# Shaping an antibody Fv against a TusA family sulfurtransferase

A helical lysine, ringed by acidic side chains from the antibody, stands out at this site on a TusA family sulfurtransferase from Rhodospirillales. Nothing here draws on binding measurements: all structures and outcomes are predicted.

Target, possibly one domain of the protein: MGDTTVLDVKGLGCPVPILRANRAVKEMIPGDTLEILATDSDAPQDFEIFCDNTGHRYLGCEKQDDVFVIRLEIVT

Starting Fv: VH: QVQLQESGPGLVKPSETLSLTCTVSGSSLTGYEFHWVRQPPGKGLEGLGVILVKGYTVYNSALMSRVTISKDNSKSQVSLKMSSLTAADTAVYYCAREGRDPDDVVWGQGTTVTVSS VL: DIQMTQSPSSLSASLGDRVTISCSASQGIFFALNWYQQKPDGTVKLLIYYASNLASGVPSRFSGSGSGTDYTLTISSLQPEDIATYYCQQDLPYLVTFGGGTKLEIK

Co-folded model of the target and the binder:
Amino acid sequence: MGDTTVLDVKGLGCPVPILRANRAVKEMIPGDTLEILATDSDAPQDFEIFCDNTGHRYLGCEKQDDVFVIRLEIVT
Amino acid sequence: QVQLQESGPGLVKPSETLSLTCTVSGSSLTGYEFHWVRQPPGKGLEGLGVILVKGYTVYNSALMSRVTISKDNSKSQVSLKMSSLTAADTAVYYCAREGRDPDDVVWGQGTTVTVSS
Amino acid sequence: DIQMTQSPSSLSASLGDRVTISCSASQGIFFALNWYQQKPDGTVKLLIYYASNLASGVPSRFSGSGSGTDYTLTISSLQPEDIATYYCQQDLPYLVTFGGGTKLEIK
Repeated sequence: MGDTTVLDVKGLGCPVPILRANRAVKEMIPGDTLEILATDSDAPQDFEIFCDNTGHRYLGCEKQDDVFVIRLEIVT
Repeated sequence: QVQLQESGPGLVKPSETLSLTCTVSGSSLTGYEFHWVRQPPGKGLEGLGVILVKGYTVYNSALMSRVTISKDNSKSQVSLKMSSLTAADTAVYYCAREGRDPDDVVWGQGTTVTVSS
Repeated sequence: DIQMTQSPSSLSASLGDRVTISCSASQGIFFALNWYQQKPDGTVKLLIYYASNLASGVPSRFSGSGSGTDYTLTISSLQPEDIATYYCQQDLPYLVTFGGGTKLEIK
């Protein structure tokens, strides 16, 4: 069970959520979870692409009110 | 001021293992990630791998079976080992430090490695 | 790995000219693109980070733009000290990958 890091990017649009996630994952280790709080409607798809490009595991996206809660697991 | 200095043998024979050291002065290694990058004669820059802030390593997929990166915080040194050398591994080898801020990047001066019989 | 294609591979221009160098990624990189200058003596310096941000100490004649897969470095008025090879570099984690370089010469 790894640690969870929360990245709050509500109100921010492309490319800022991805660029901040890019910096966050460099300080994490395999098994950790990154939880992203986003309002940009493109964010769920952008983070799927981010996981495809980095090899991290996309865990899913929930929508709570107007906020997307996106989770990914650090793999390699 | 932060300085990175690569050092190593200069000349190495095919099939042997290259060992390079990047010595960091003016800063500890803590909180930084370190890259090794090489440049063959007349060619472009090629990333070899990175050691991340917490010590996890990621390597260029074409080279990952031959490359190991490590660090020693007490000596302020980052090391590169590359096994099974061939003439194609002849290059200038650089280390680079990347900080949390995206413009916090420092490169070494590079060290020339020649792989020849 | 993300492939970076850079053009032109070499360029010759006069002092004062506006110079443009292009870089294309094999897939979208979300502005995670840096530009580096390598002087003839081999020293490497960061010019532009995250596509358009000027690194500290870099002259304002340098600028970057682009989005998606296509990015551009511009030198607005070429100076003698700008003789160098320029590299684009994608900055999505974790490995860096570089374009093939553009060697800039002054007539």

Numbering runs sequentially along each chain. The lysine is target K26, which initially forms salt bridges with heavy-chain E33, heavy-chain E98 and light-chain D91. Each step tests a swap against the template, the best design so far.

## Light-chain A32N

Light-chain A32, in CDR-L1, only grazes target L19. Taken on its own, A32N appears to disfavor predicted binding, and the template stands. The variant yields no reliable pose, so the cause remains unclear.

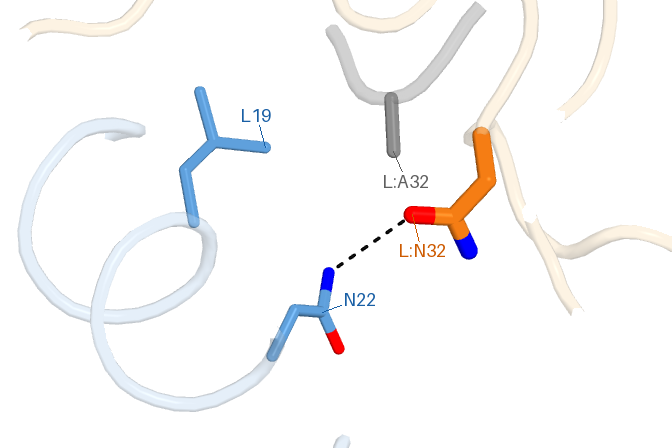
Light-chain A32N with target L19 and N22, showing the old side chain in gray, the new one in orange and target residues in blue. Throughout, dashed lines are the polar contacts of just the one model drawn; some don't hold up in repeat predictions, and the text doesn't count them.

## Heavy-chain E98V

Heavy-chain E98, in CDR-H3, pairs with target K26. Once valine is introduced, the Fv is predicted to bind about as tightly, so glutamate stays. Valine makes no stable target contact. The salt bridge seems dispensable, perhaps because K26 has other acidic partners.

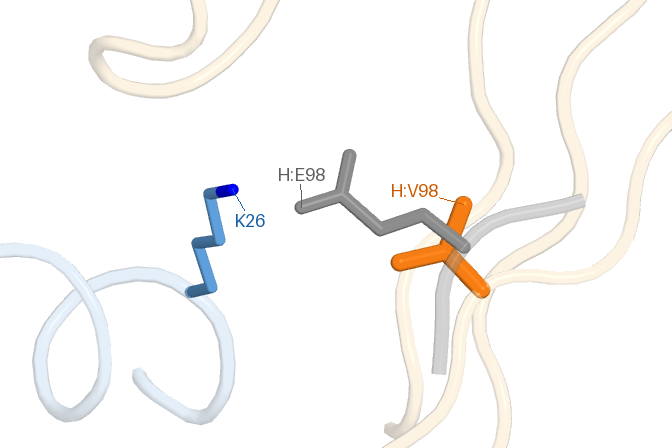
Heavy-chain E98V with target K26.

## Light-chain Y50F

Light-chain Y50, in CDR-L2, rests against target L19. Checked in silico, Y50F looks like a downgrade and is dropped. Phenylalanine still reaches L19, but CDR-L3 contacts shift: light-chain L92 gains target N53, while light-chain P93 loses target F50 and light-chain Y94 stops packing against target V25. The hydroxyl may help seat the Fv, though no target hydrogen bond explains its value.

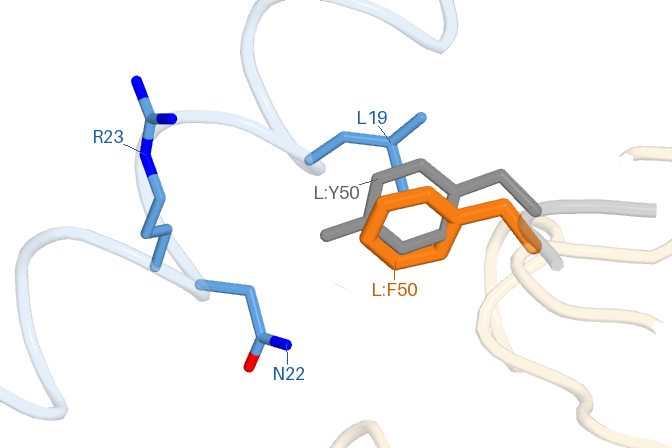
Light-chain Y50F with target L19, N22 and R23.

## Heavy-chain R100K

Heavy-chain R100, in CDR-H3, makes a backbone hydrogen bond with target R23 and a salt bridge with target E27. By itself, R100K appears neutral for predicted binding and is not kept. Lysine retains the backbone bond but loses the bridge, suggesting that this charge pair adds little.

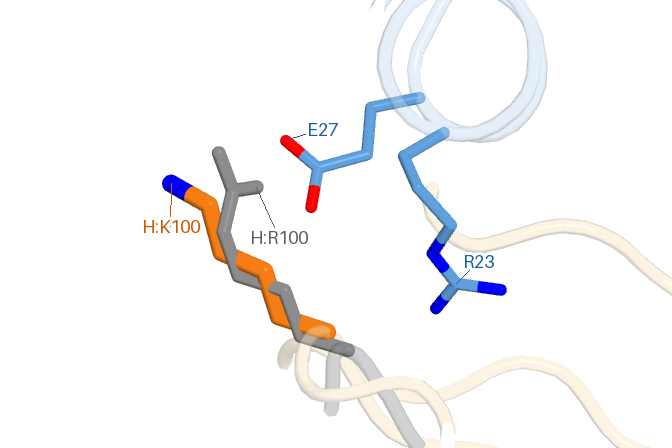
Heavy-chain R100K with target R23 and E27.

## Heavy-chain E98Q

This swap removes the charge that heavy-chain E98 offers target K26 while preserving its shape. With glutamine in place, modelled binding is neither tighter nor weaker, and the template holds. Like valine, glutamine finds no lasting partner, so neither charge nor shape seems critical here.

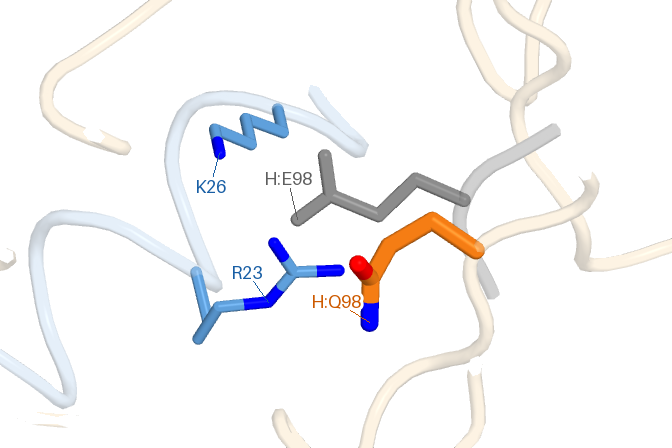
Heavy-chain E98Q with target R23 and K26.

## Light-chain D91S

Light-chain D91, in CDR-L3, has a backbone hydrogen bond with target N22 and a salt bridge with K26. In silico, D91S looks like a wash and is set aside. Serine merely brushes N22; light-chain L92 gains target N53, and heavy-chain Y56 loses target T76. Another bridge to K26 seems expendable, plausibly because pairing charges barely repays the cost of shedding their water.

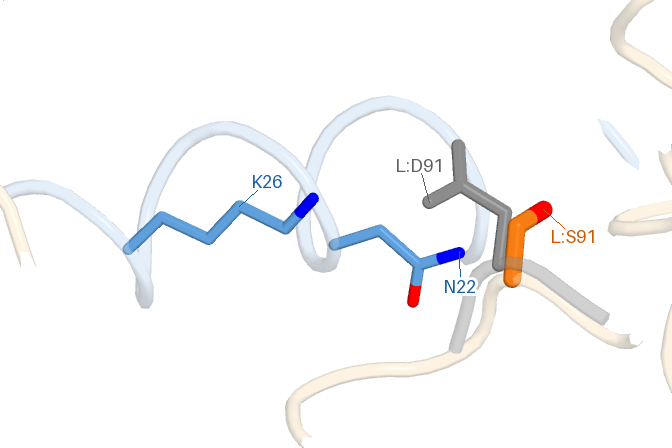
Light-chain D91S with target N22 and K26.

## Light-chain P93L

Light-chain P93, in CDR-L3, lies against target N22, V25, F50 and T54. Taken alone, P93L appears to favor predicted binding strongly, and it enters the template.

Leucine packs only against T54, yet changes reach across the interface. Heavy-chain V53 meets target E27, heavy-chain G99 gains a backbone hydrogen bond with target R23, and heavy-chain E98 trades K26 for R23. Light-chain Y94 loses its hydrogen bond to target H56. Replacing the rigid proline with a moderately sized side chain may let the loop, and with it the whole Fv, settle better.

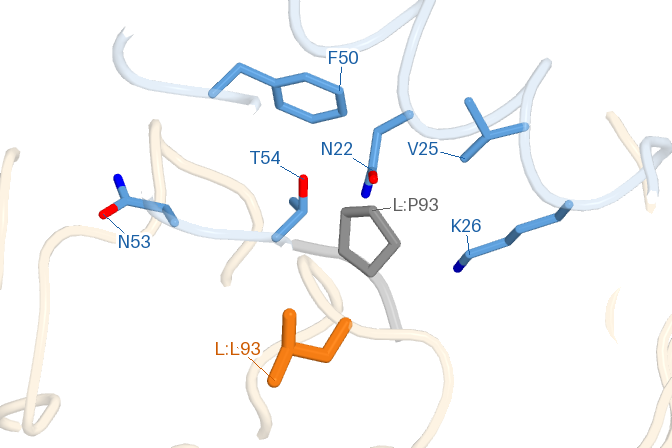
Light-chain P93L with target N22, V25, K26, F50, N53 and T54.

## Heavy-chain K54M

Heavy-chain K54, in CDR-H2, leans on target I29. Once methionine replaces it, the Fv becomes a far weaker binder in the model, so lysine stays. Methionine packs against both E27 and I29, and heavy-chain R100 regains its backbone bond with R23. These contacts do not explain the loss. Positive charge may matter near the acidic E27, even without a salt bridge.

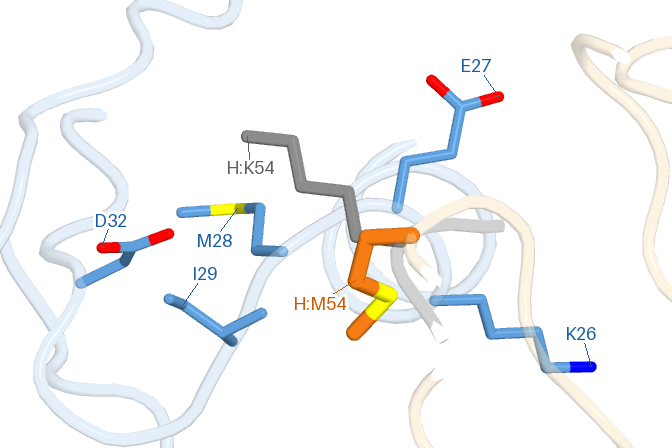
Heavy-chain K54M with target K26, E27, M28, I29 and D32.

## Heavy-chain R100G

In the current template, heavy-chain R100 bridges to target E27. Checked computationally, R100G looks about even and is passed over. Glycine only skims target R23, while light-chain Y94 gains target T76 and light-chain F30 loses target D46. As with the lysine swap, the arginine side chain appears optional.

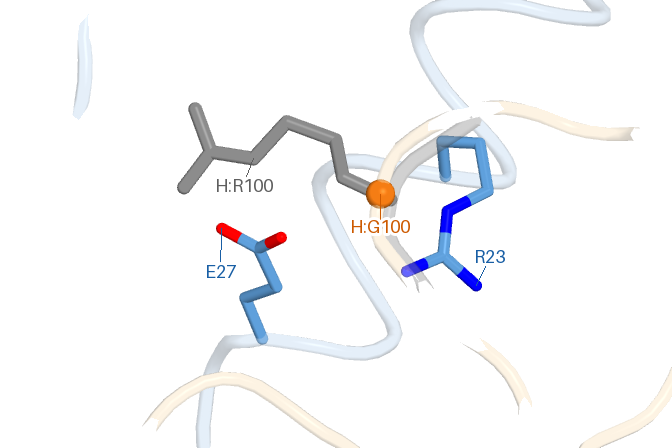
Heavy-chain R100G with target R23 and E27.

## Light-chain L93F

Light-chain L93 sits against target T54. On its own, L93F appears to disfavor predicted binding heavily, and leucine remains. Phenylalanine touches N53 as well as T54, but its broad, rigid ring probably fits poorly against these small polar residues. Simply removing proline does not seem sufficient.

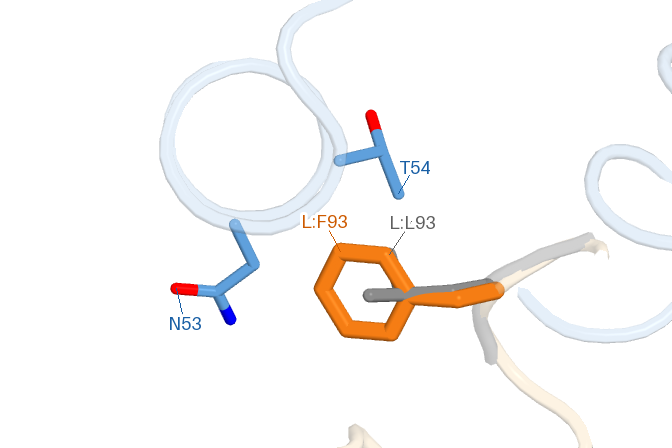
Light-chain L93F with target N53 and T54.

## Light-chain Q27T

Light-chain Q27, in CDR-L1, hydrogen-bonds to the backbone of target N53. Once threonine is introduced, expected affinity is about the same, and the template is unchanged. Threonine also bonds to N53, so either polar residue may serve. Elsewhere, heavy-chain R100 recovers its backbone bond with R23, and light-chain F30 loses D46.

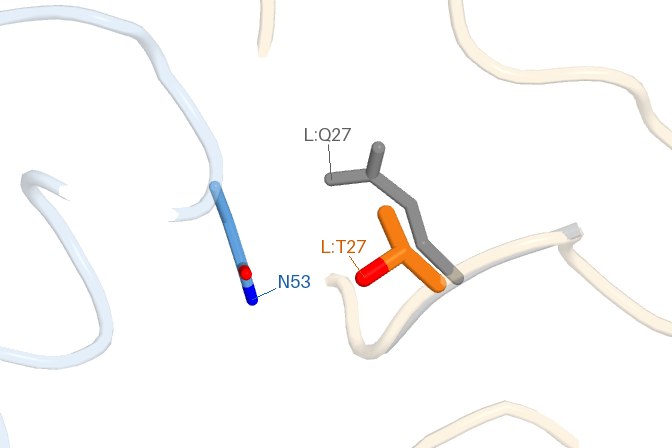
Light-chain Q27T with target N53.

## Light-chain L92F

Light-chain L92, in CDR-L3, makes a backbone hydrogen bond with target N22 and packs against target F50 and T54. In silico, L92F looks like a major downgrade and is discarded. The ring adds packing with N22 and N53, but light-chain G28 loses its backbone bond with N53 and light-chain F30 loses D46. Extra bulk may crowd this patch and disturb the neighboring CDR-L1.

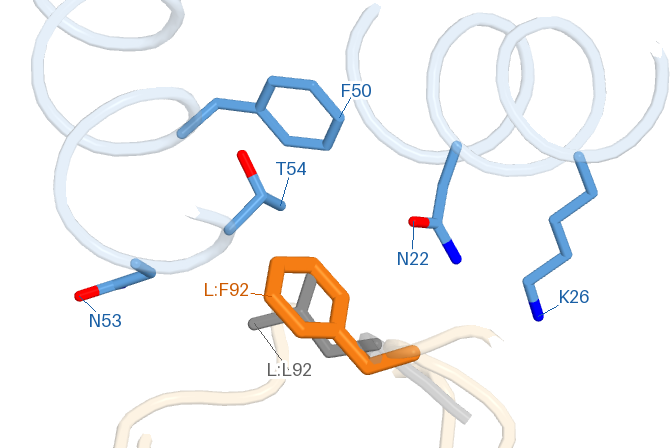
Light-chain L92F with target N22, K26, F50, N53 and T54.

## Light-chain Y94P

Light-chain Y94, in CDR-L3, hydrogen-bonds to the backbone of target V25 and packs against V25, K26 and H56. In isolation, Y94P appears neutral for modelled binding, so tyrosine stays. Proline hardly reaches K26, while light-chain L92 picks up N53. The contacts do not show why losing so much costs so little.

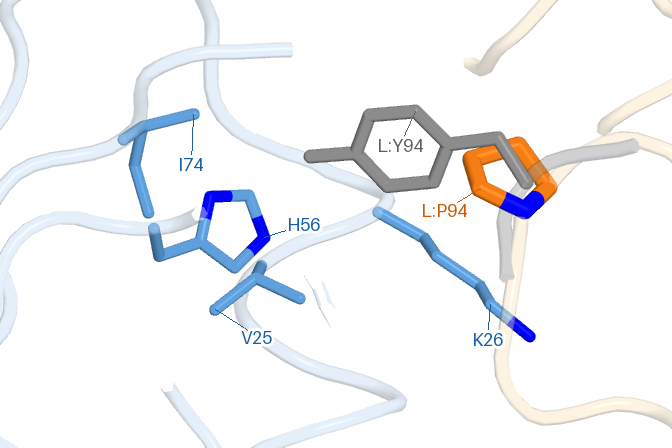
Light-chain Y94P with target V25, K26, H56 and I74.

## Light-chain F30M

Light-chain F30, in CDR-L1, covers target I18, D46, I49 and F50. With methionine introduced, the Fv is predicted to bind more tightly, and the swap joins the template. Methionine keeps the hydrophobic partners and leaves D46; light-chain L92 gains N53, while light-chain G28 loses its bond there. A flexible nonpolar chain probably follows this surface better than a ring. Leaving D46 is unlikely to be the whole explanation, since neutral and unfavorable swaps also shed that contact.

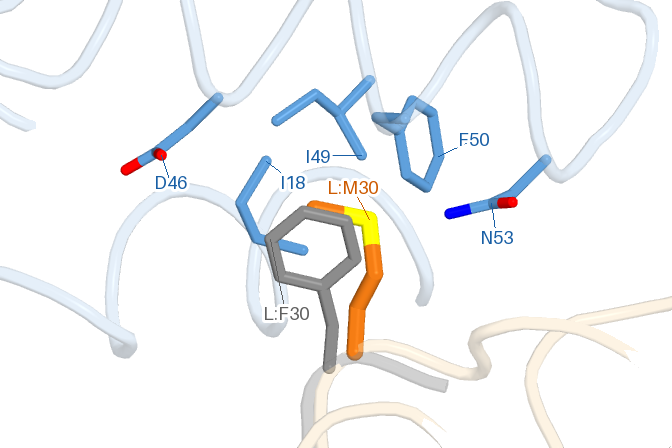
Light-chain F30M with target I18, D46, I49, F50 and N53.

## Light-chain A32N with M30 and L93

Light-chain A32 now lightly touches target L19 and N22. Checked in silico on this template, A32N looks like an upgrade and is kept. Asparagine hydrogen-bonds to N22, while light-chain D91 loses its salt bridge with K26. The same swap fared worse in the starting Fv, so P93L, F30M or both may position the amide to reach its partner.

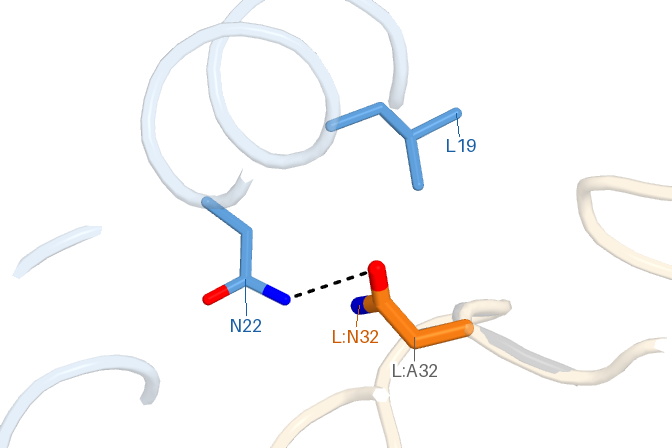
Light-chain A32N with target L19 and N22.

## The resulting design

The best design carries light-chain F30M, A32N and P93L. It has a confidently modelled interface and is predicted to bind far better than the starting Fv.

Final Fv: VH: QVQLQESGPGLVKPSETLSLTCTVSGSSLTGYEFHWVRQPPGKGLEGLGVILVKGYTVYNSALMSRVTISKDNSKSQVSLKMSSLTAADTAVYYCAREGRDPDDVVWGQGTTVTVSS VL: DIQMTQSPSSLSASLGDRVTISCSASQGIMFNLNWYQQKPDGTVKLLIYYASNLASGVPSRFSGSGSGTDYTLTISSLQPEDIATYYCQQDLLYLVTFGGGTKLEIK

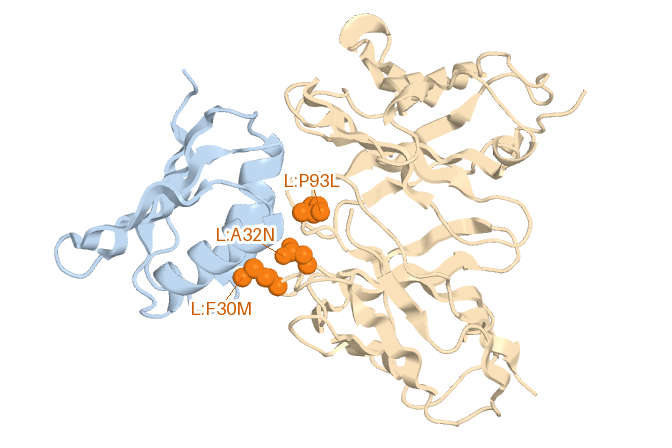
The whole final complex, with the target in pale blue, the binder in pale orange and side chains that differ from the start as orange spheres.

## What this target wants

The predictions favor nonpolar, nonaromatic side chains against the target's I18, I49, F50 and T54 surface: methionine at light-chain 30 and leucine at light-chain 92 and 93. With those in place, they favor asparagine at light-chain 32 to hydrogen-bond with target N22. They also favor keeping light-chain Y50 against target L19 and heavy-chain K54 beside target E27 and I29.

The modelled changes to avoid are phenylalanine at light-chain 50, 92 or 93 and methionine at heavy-chain 54. Heavy-chain 98 and 100 and light-chain 27, 91 and 94 tolerate the single swaps tried. Prominent as target K26 is, the predictions reward light-chain fit more than any salt bridge tested, and added contacts alone are a poor guide.